Nanobody design against a plant 6-phosphogluconolactonase

The starting design is a nanobody modelled against a largely hydrophobic patch of strands and loops on a probable 6-phosphogluconolactonase from flowering plants. All structures and outcomes here are computed, and none has been measured.

Target sequence: MFVYVFFELRVPILPNQIYAINDTLPPEGAADDYEARLKQLVWDHVIKVVPTSGLPRFDLMLLGMGPDGHVASLFPGHPLLKETQKWVTHITDSPKPPPERITFTFPVINASAYVAMVVTGPDKAGAVHKALSGGENTGYTDRLPVEMVELEQGEFTWFTDKAAVSMLNEKDTSL

Starting nanobody: QVQLQESGGGLVQAGGSLRLSCAASGNLFDLLLMGWYRQAPGKEREFVAAILLPGVTFYADSVKGRFTISRDNAKNTVYLQMNSLKPEDTAVYYCASIQGGYWGQGTQVTVSS

The two are predicted to dock like this:
């Protein structure tokens, strides 16, 4: 099971209080409520923004990845990969259970100051290999969602076990 | 399961220093992002500092330049060096496994004027 996890390091209220809202609202309403809360935190100067875009800038985002290379609830081939206006949106046709989720969009993910990509297990090895070796000889034809994590101004680090990097050659094992 | 034990709290005069320690045990990925929070009487718990393996650090604005978070990965111990302490720093300080949602019991820090 793949879990999307966000950390709010500058807010006294822990980020996991936001997840409780998902059970009381339909997906569209939950996404809109979450975005409204983020906008309030930006207005209150609790969350910094990227000056040029006004996008919220988190100090740290922890992301996992699926075997298909999805991050958050941004799946390969899904129209949400192209979302550029919303900070938080919903999906009702997730290929992985549950089918209804809310997610950060790539603009928000890529506005982060630091992204830690936490990936474990041998079922991730194919997607890790594609993402780290630039797609050559991986069996994937299209760009994976994990490859679309391209920070505007920030640091990106992988945290893996040996099984998840098992398809890398010796030159790539210095993670 | 994660176990966290703070130590090093106490009474100190304004301008003084203290070093807090957090002995941690648990899965490496649960201990990936470690931090310190604090709670003053009548206030909500607030973020102080965090450290990500391999040593990337984050600070609340109120403590930048005065506090330093560090970790010894061989000992699974996280430290908070607190310098130039102010009465406003008086609180119970909690060690946290932030990603895992685990907390220590807390250690009292009291800064007298």
């Amino acid at each position: 099971m793949f879990v999307y996890v966000f950390f709010e390091l500058r807010v006294p209220i822990l980020p996991n209080q936001i997840y409780a809202i998902n059970d009381t609202l339909p997906p569209e309403g939950a996404a809109d409520d979450y975005e409204a809360r983020l906008k309030q935190l930006v207005w209150d100067h609790v969350i910094k923004v990227v000056p040029t875009s006004g996008l919220p800038r988190f100090d740290l985002m922890l992301l996992g990845m699926g075997p298909d290379g999805h991050v958050a609830s941004l799946f390969p081939g899904h129209p949400l990969l192209k979302e550029t206006q919303k900070w938080v949106t919903h999906i009702t046709d997730s290929p992985k259970p549950p089918p209804e989720r809310i997610t950060f969009t790539f603009p928000v993910i890529n506005a982060s100051a630091y992204v830690a990509m936490v990936v474990t297990g041998p079922d991730k090895a194919g997607a890790v290999h594609k993402a780290l070796s630039g797609g050559e000889n991986t069996g994937y034809t299209d760009r994976l969602p994990v490859e679309m994590v391209e920070l505007e101004q920030g640091e990106f680090t992988w945290f893996t076990d040996k099984a998840a990097v098992s398809m890398l050659n010796e030159k790539d094992t210095s993670l | 399961q994660v176990q966290l034990q703070e130590s090093g709290g106490g009474l100190v005069q304004a301008g003084g220093s203290l070093r807090l320690s957090c002995a941690a045990s648990g899965n490496l990925f649960d201990l990936l992002l470690m931090g310190w929070y604090r709670q003053a009487p009548g206030k909500e718990r607030e973020f102080v500092a965090a450290i990500l393996l391999p040593g990337v650090t984050f600070y609340a604005d109120s403590v930048k330049g005065r506090f330093t978070i560090s970790r010894d990965n061989a000992k699974n111990t996280v430290y908070l060096q607190m310098n130039s302490l102010k009465p406003e720093d008086t609180a119970v300080y909690y060690c946290a496994s932030i990603q895992g949602g685990y907390w220590g019991q807390g250690t009292q820090v009291t800064v007298s004027s």

Numbering is sequential along each chain, with no antibody scheme. In the binder's CDR1 loop, Phe29 rests on target Val118, Thr120 and Thr160. CDR2 covers target Leu60, Tyr114 and Phe159, while Gln99 in CDR3 meets target Leu62. Framework residues Tyr37 and Trp103 lie against target Leu14.

Every mutation is made in the binder. Each design is built on and compared with the reference, the best design so far.

Q: What does Gln99Ile do in CDR3?

A: It scores level with the reference and is not kept. The pose shifts, but isoleucine lies against target Leu62 just as glutamine does, so the greasier side chain finds no new partner.

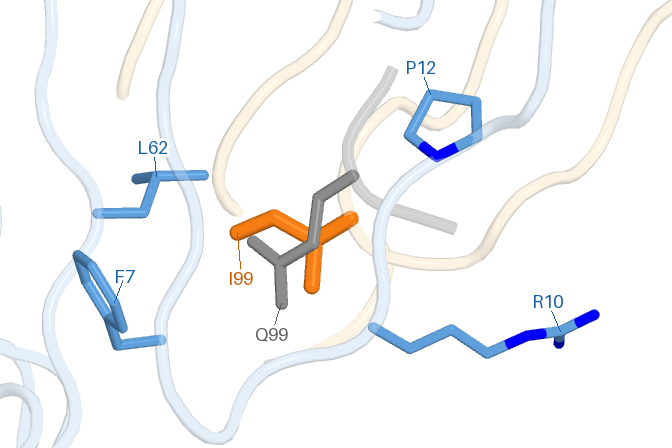
Gln99Ile near target Phe7, Arg10, Pro12 and Leu62, with the old side chain gray, the new one orange and target residues blue. Each close-up shows one of several predicted models, with close polar atoms joined by dashes; the discussion ignores those that don't recur across predictions.

Q: How does Leu33Pro with Pro54Leu fare?

A: The pair is a large predicted loss. In the reference, Leu33 touches target Leu60 and Pro54 touches target Phe159, but the variant has no reliable pose. Proline may distort the backbone at the end of CDR1, though either mutation could be responsible.

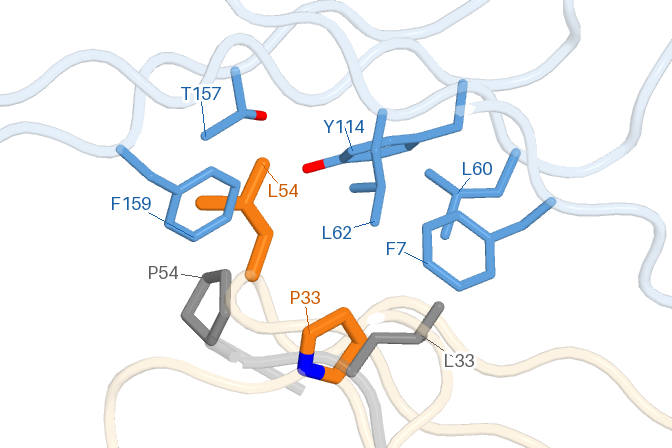
Leu33Pro and Pro54Leu laid onto the reference pose, near target Leu60, Tyr114 and Phe159.

Q: What about Pro54Asn in CDR2?

A: It is predicted to boost binding greatly and becomes the reference. Asparagine keeps the contact with target Phe159 and adds a hydrogen bond to target Tyr114, which proline's side chain cannot make. Binder Leu52 also reaches target Leu60. The site seems to suit a small polar group beside the aromatic rings.

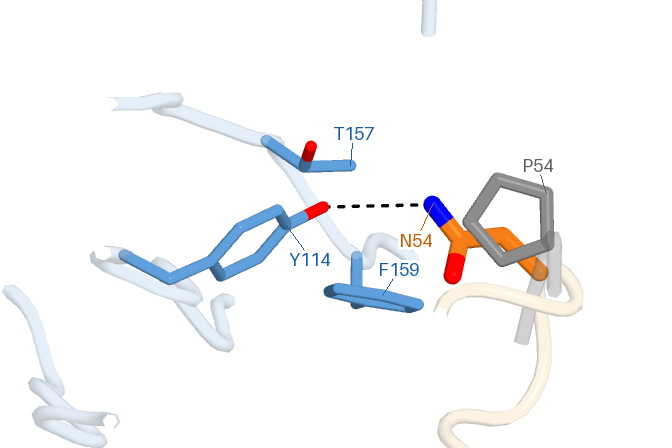
Pro54Asn beside target Tyr114, Thr157 and Phe159.

Q: What follows from Gln99Tyr with Tyr102Ala?

A: This is a predicted gain, and both mutations join Asn54 in the reference. Residue 99 trades target Leu62 for Phe6 and Leu9, plausible partners for an aromatic ring. Tyr102 only grazes target Arg10, and alanine has no lasting contact. Binder Phe58 picks up target Asp59, while binder Lys64 sits near the like-charged target Lys48. The new ring may explain the gain, but the mutations are not separated here.

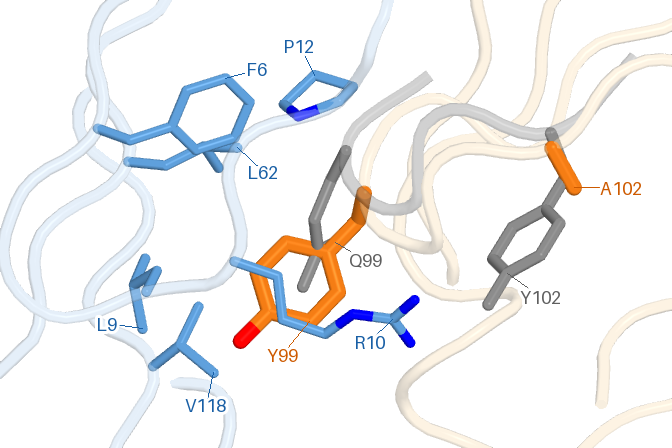
Gln99Tyr and Tyr102Ala near target Phe6, Leu9, Arg10 and Leu62.

Q: How do Leu52Arg and Tyr99Arg compare?

A: Together they score far below the reference. Leu52 normally sits against target Tyr114 and Phe159, and Tyr99 against target Phe6 and Leu9. With both replaced, no dependable pose emerges. Burying charge on these nonpolar surfaces is probably costly.

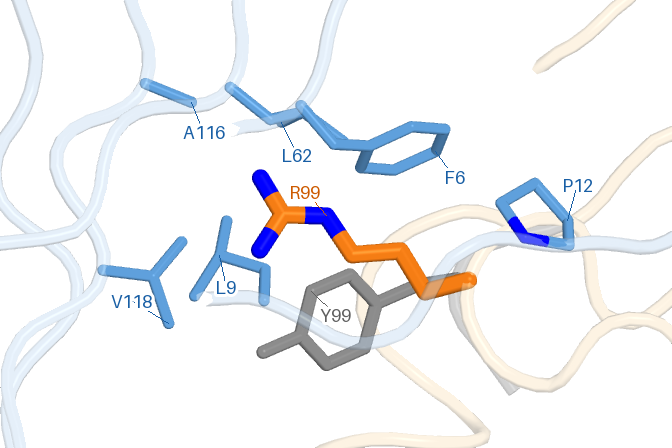
Tyr99Arg laid onto the reference pose, near target Phe6, Leu9 and Leu62.

Q: What is the effect of Leu33Met with Gly100Ile?

A: The pair is expected to hurt binding. Methionine keeps target Leu60 and adds Phe2, while residue 100 goes from brushing target Arg10 to brushing Pro12. Binder Phe58 loses target Asp59. These contacts do not clearly explain the loss, although the loop may prefer glycine's flexibility.

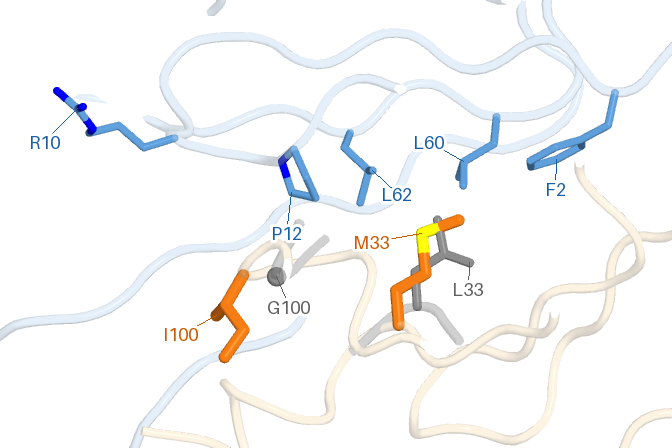
Leu33Met and Gly100Ile near target Phe2, Arg10, Pro12 and Leu60.

Q: And Ala50Met with Ile98Val?

A: Predicted binding is about unchanged, so the reference stays. Ala50 touches target Phe2, whereas methionine finds no stable partner. Ile98 rests on target Tyr4, whereas the shorter valine only skims target Pro12. Neither original contact appears essential.

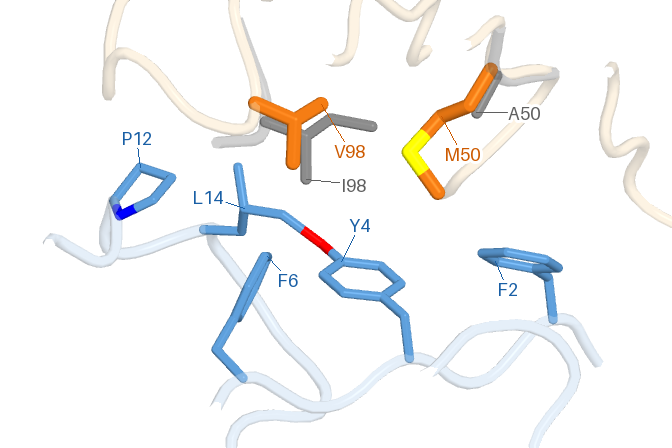
Ala50Met and Ile98Val near target Phe2, Tyr4 and Pro12.

Q: What does Leu52Ile do in CDR2?

A: It is predicted to diminish binding. Isoleucine retains target Tyr114 and Phe159 and adds Leu60, but binder Leu32 loses target Val118. Branching closer to the backbone may disturb the neighboring fit, suggesting that shape matters here as well as hydrophobicity.

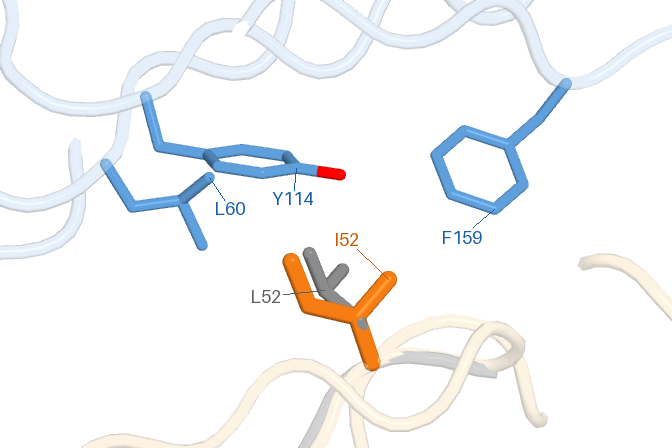
Leu52Ile beside target Leu60, Tyr114 and Phe159.

Q: How does Tyr99Ser with Gly101Asp turn out?

A: It scores below the reference. Serine barely reaches target Phe6 and misses Leu9, and aspartate gives up glycine's light touch on target Pro12 and Ile13. The pose moves, with binder Phe29 losing target Phe159 and Thr160 and binder Phe58 losing target Asp59. Changes in CDR3 can apparently unsettle the other loops.

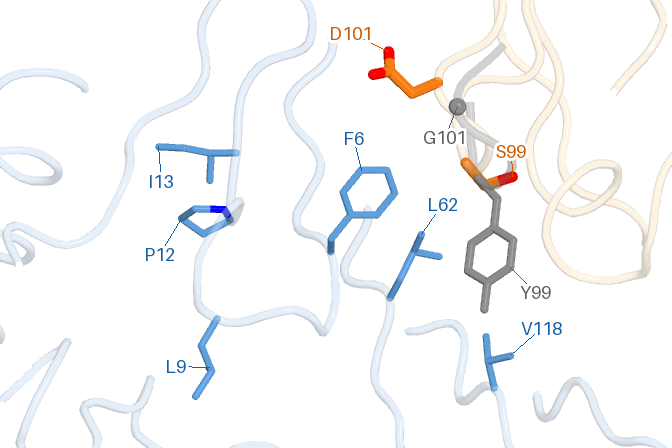
Tyr99Ser and Gly101Asp near target Phe6, Leu9, Pro12 and Ile13.

Q: What happens with Gly101Tyr?

A: The result is a predicted loss. Glycine sits lightly by target Pro12 and Ile13, but tyrosine makes no lasting contact, and binder Phe58 again leaves target Asp59. This position may have little use for a side chain.

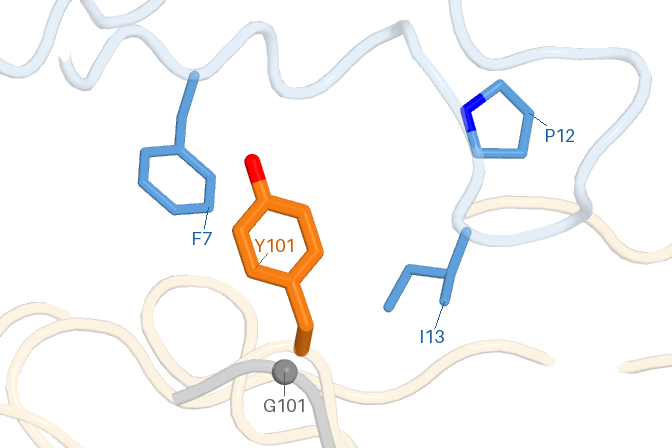
Gly101Tyr near target Phe7, Pro12 and Ile13.

Q: What does Tyr99Lys do?

A: It is expected to hurt binding, even though binder Lys64 no longer sits close to target Lys48. Lys99 still lies against target Phe6 but loses Leu9. As a lone mutation, it shows that tyrosine contributes, probably by covering the patch better than a slender, charged chain.

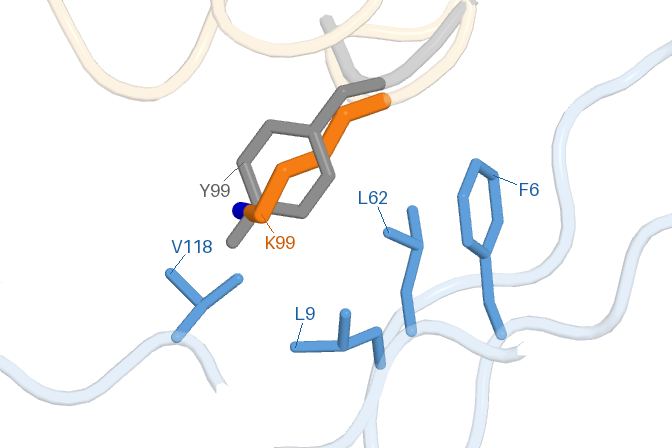
Tyr99Lys beside target Phe6, Leu9, Leu62 and Val118.

Q: How do Phe58Val and Tyr99Thr fare together?

A: They are predicted to diminish binding sharply. Phe58 spans target Phe2, Asp59, Leu60 and Tyr114, and valine holds none of them. Threonine leaves target Phe6 and Leu9 and only grazes Leu62. The pose shifts, and binder Phe29 loses target Val118, Thr120 and Phe159. Shrinking both aromatics likely leaves the binder poorly anchored.

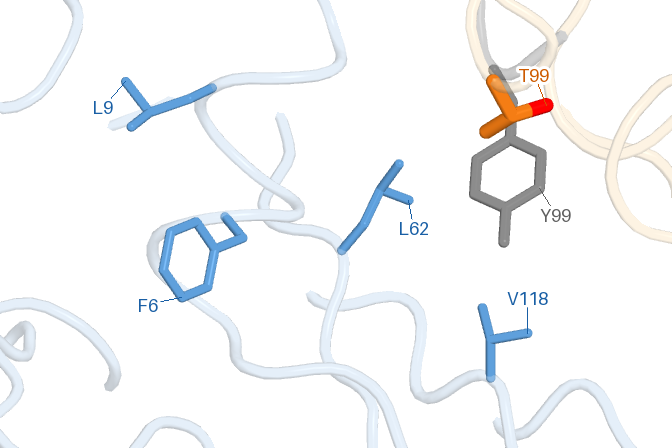
Tyr99Thr near target Phe6, Leu9, Leu62 and Val118.

Q: What about Phe29Ser with Tyr99Leu?

A: This design scores far below the reference. Phe29 covers target Val118, Thr120, Phe159 and Thr160, while the small, polar serine engages nothing consistently. Leucine swaps target Phe6 and Leu9 for Leu62. The like charges of binder Lys64 and target Lys48 separate, but the lost packing presumably outweighs that. Neither mutation can take the blame alone.

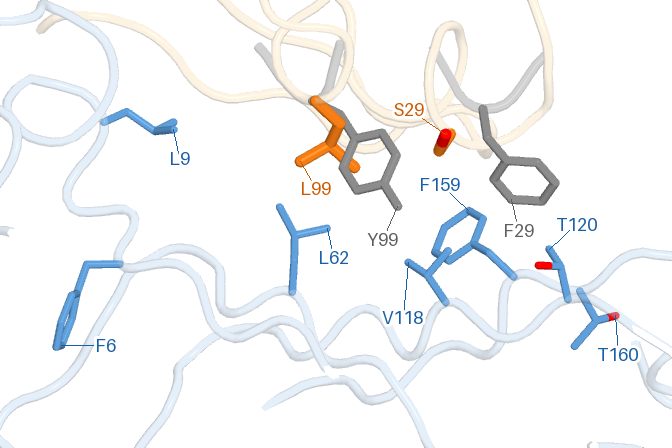
Phe29Ser and Tyr99Leu near target Phe6, Leu9, Leu62, Val118, Thr120, Phe159 and Thr160.

Q: What comes of Val56Thr with Phe58Val?

A: They bring a large predicted loss. Threonine keeps valine's contact with target Tyr114, but Val58 retains only target Asp59, losing Phe2, Leu60 and Tyr114. The missing ring is the likelier cause, though the added polarity at 56 may contribute.

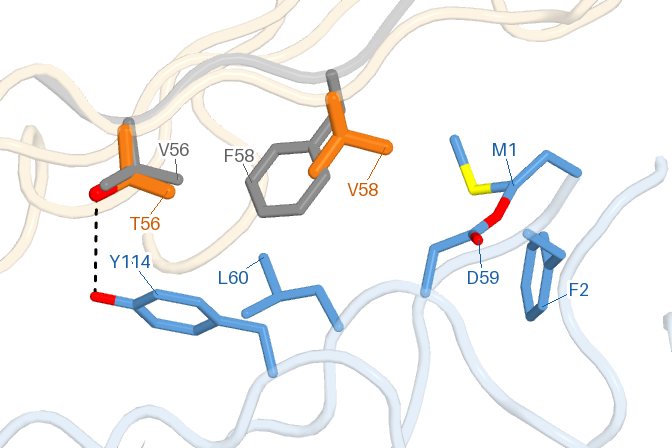
Val56Thr and Phe58Val near target Phe2, Asp59, Leu60 and Tyr114.

Q: How does Phe58Leu with Ile98Leu compare?

A: It scores below the reference. Leu58 holds target Phe2 and Leu60 but drops Asp59 and Tyr114, and residue 98 moves from target Tyr4 to Leu14. Leucine seems to replace only part of the ring's surface, although the second mutation clouds that reading.

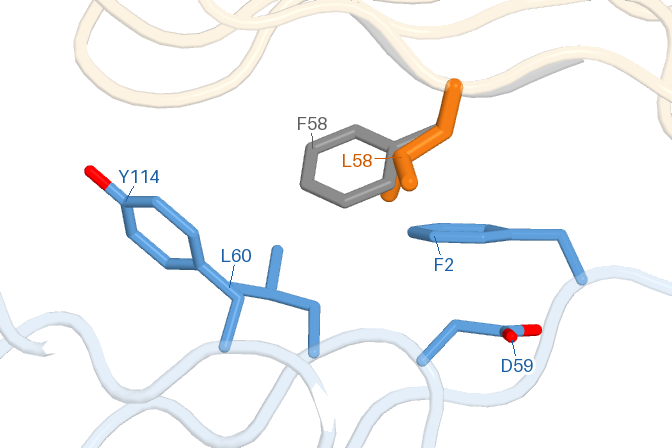
Phe58Leu beside target Phe2, Asp59, Leu60 and Tyr114.

Q: What does Phe58Ile do?

A: It is expected to hurt binding. Isoleucine keeps only target Leu60, losing Phe2, Asp59 and Tyr114. This isolates position 58 and suggests, in line with the valine and leucine designs, that these aliphatic chains cannot match the ring's reach.

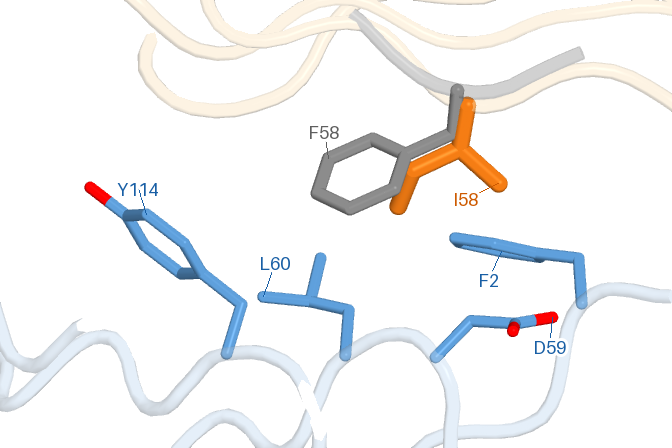
Phe58Ile beside target Phe2, Asp59, Leu60 and Tyr114.

The best design overall carries Pro54Asn, Gln99Tyr and Tyr102Ala. It scores far above the start, and its interface is modelled with confidence.

Final nanobody: QVQLQESGGGLVQAGGSLRLSCAASGNLFDLLLMGWYRQAPGKEREFVAAILLNGVTFYADSVKGRFTISRDNAKNTVYLQMNSLKPEDTAVYYCASIYGGAWGQGTQVTVSS

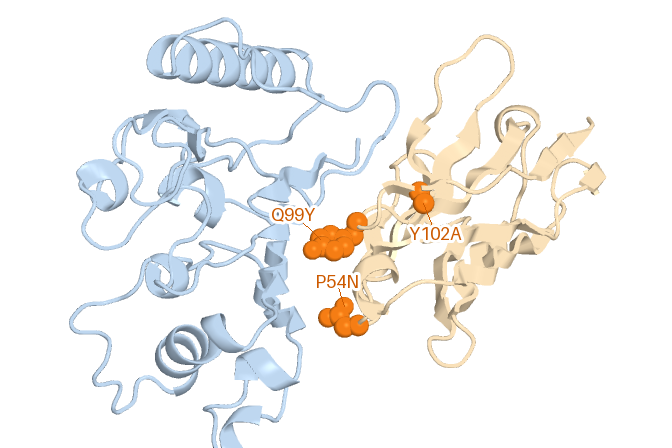
The final complex, with the target pale blue, the binder pale orange and the side chains that differ from the start as orange spheres.

For this target, the predictions favor broad aromatic side chains on the binder: Phe58 across target Phe2, Asp59, Leu60 and Tyr114, and Tyr99 on target Phe6 and Leu9. Phe29 over target Val118, Thr120, Phe159 and Thr160 probably belongs with them, though it is never changed alone. In CDR2 they favor leucine at 52 and asparagine at 54, whose hydrogen bond to target Tyr114 accompanies the largest gain. The final model also has a salt bridge from binder Asp30 to target Arg10 and a hydrogen bond from binder Glu44 to target Asn16, both untested.

The predictions argue against shrinking those aromatics, putting charge on the nonpolar patches or using isoleucine at 52. They also favor keeping Gly101 and, less certainly, Gly100 and Leu33.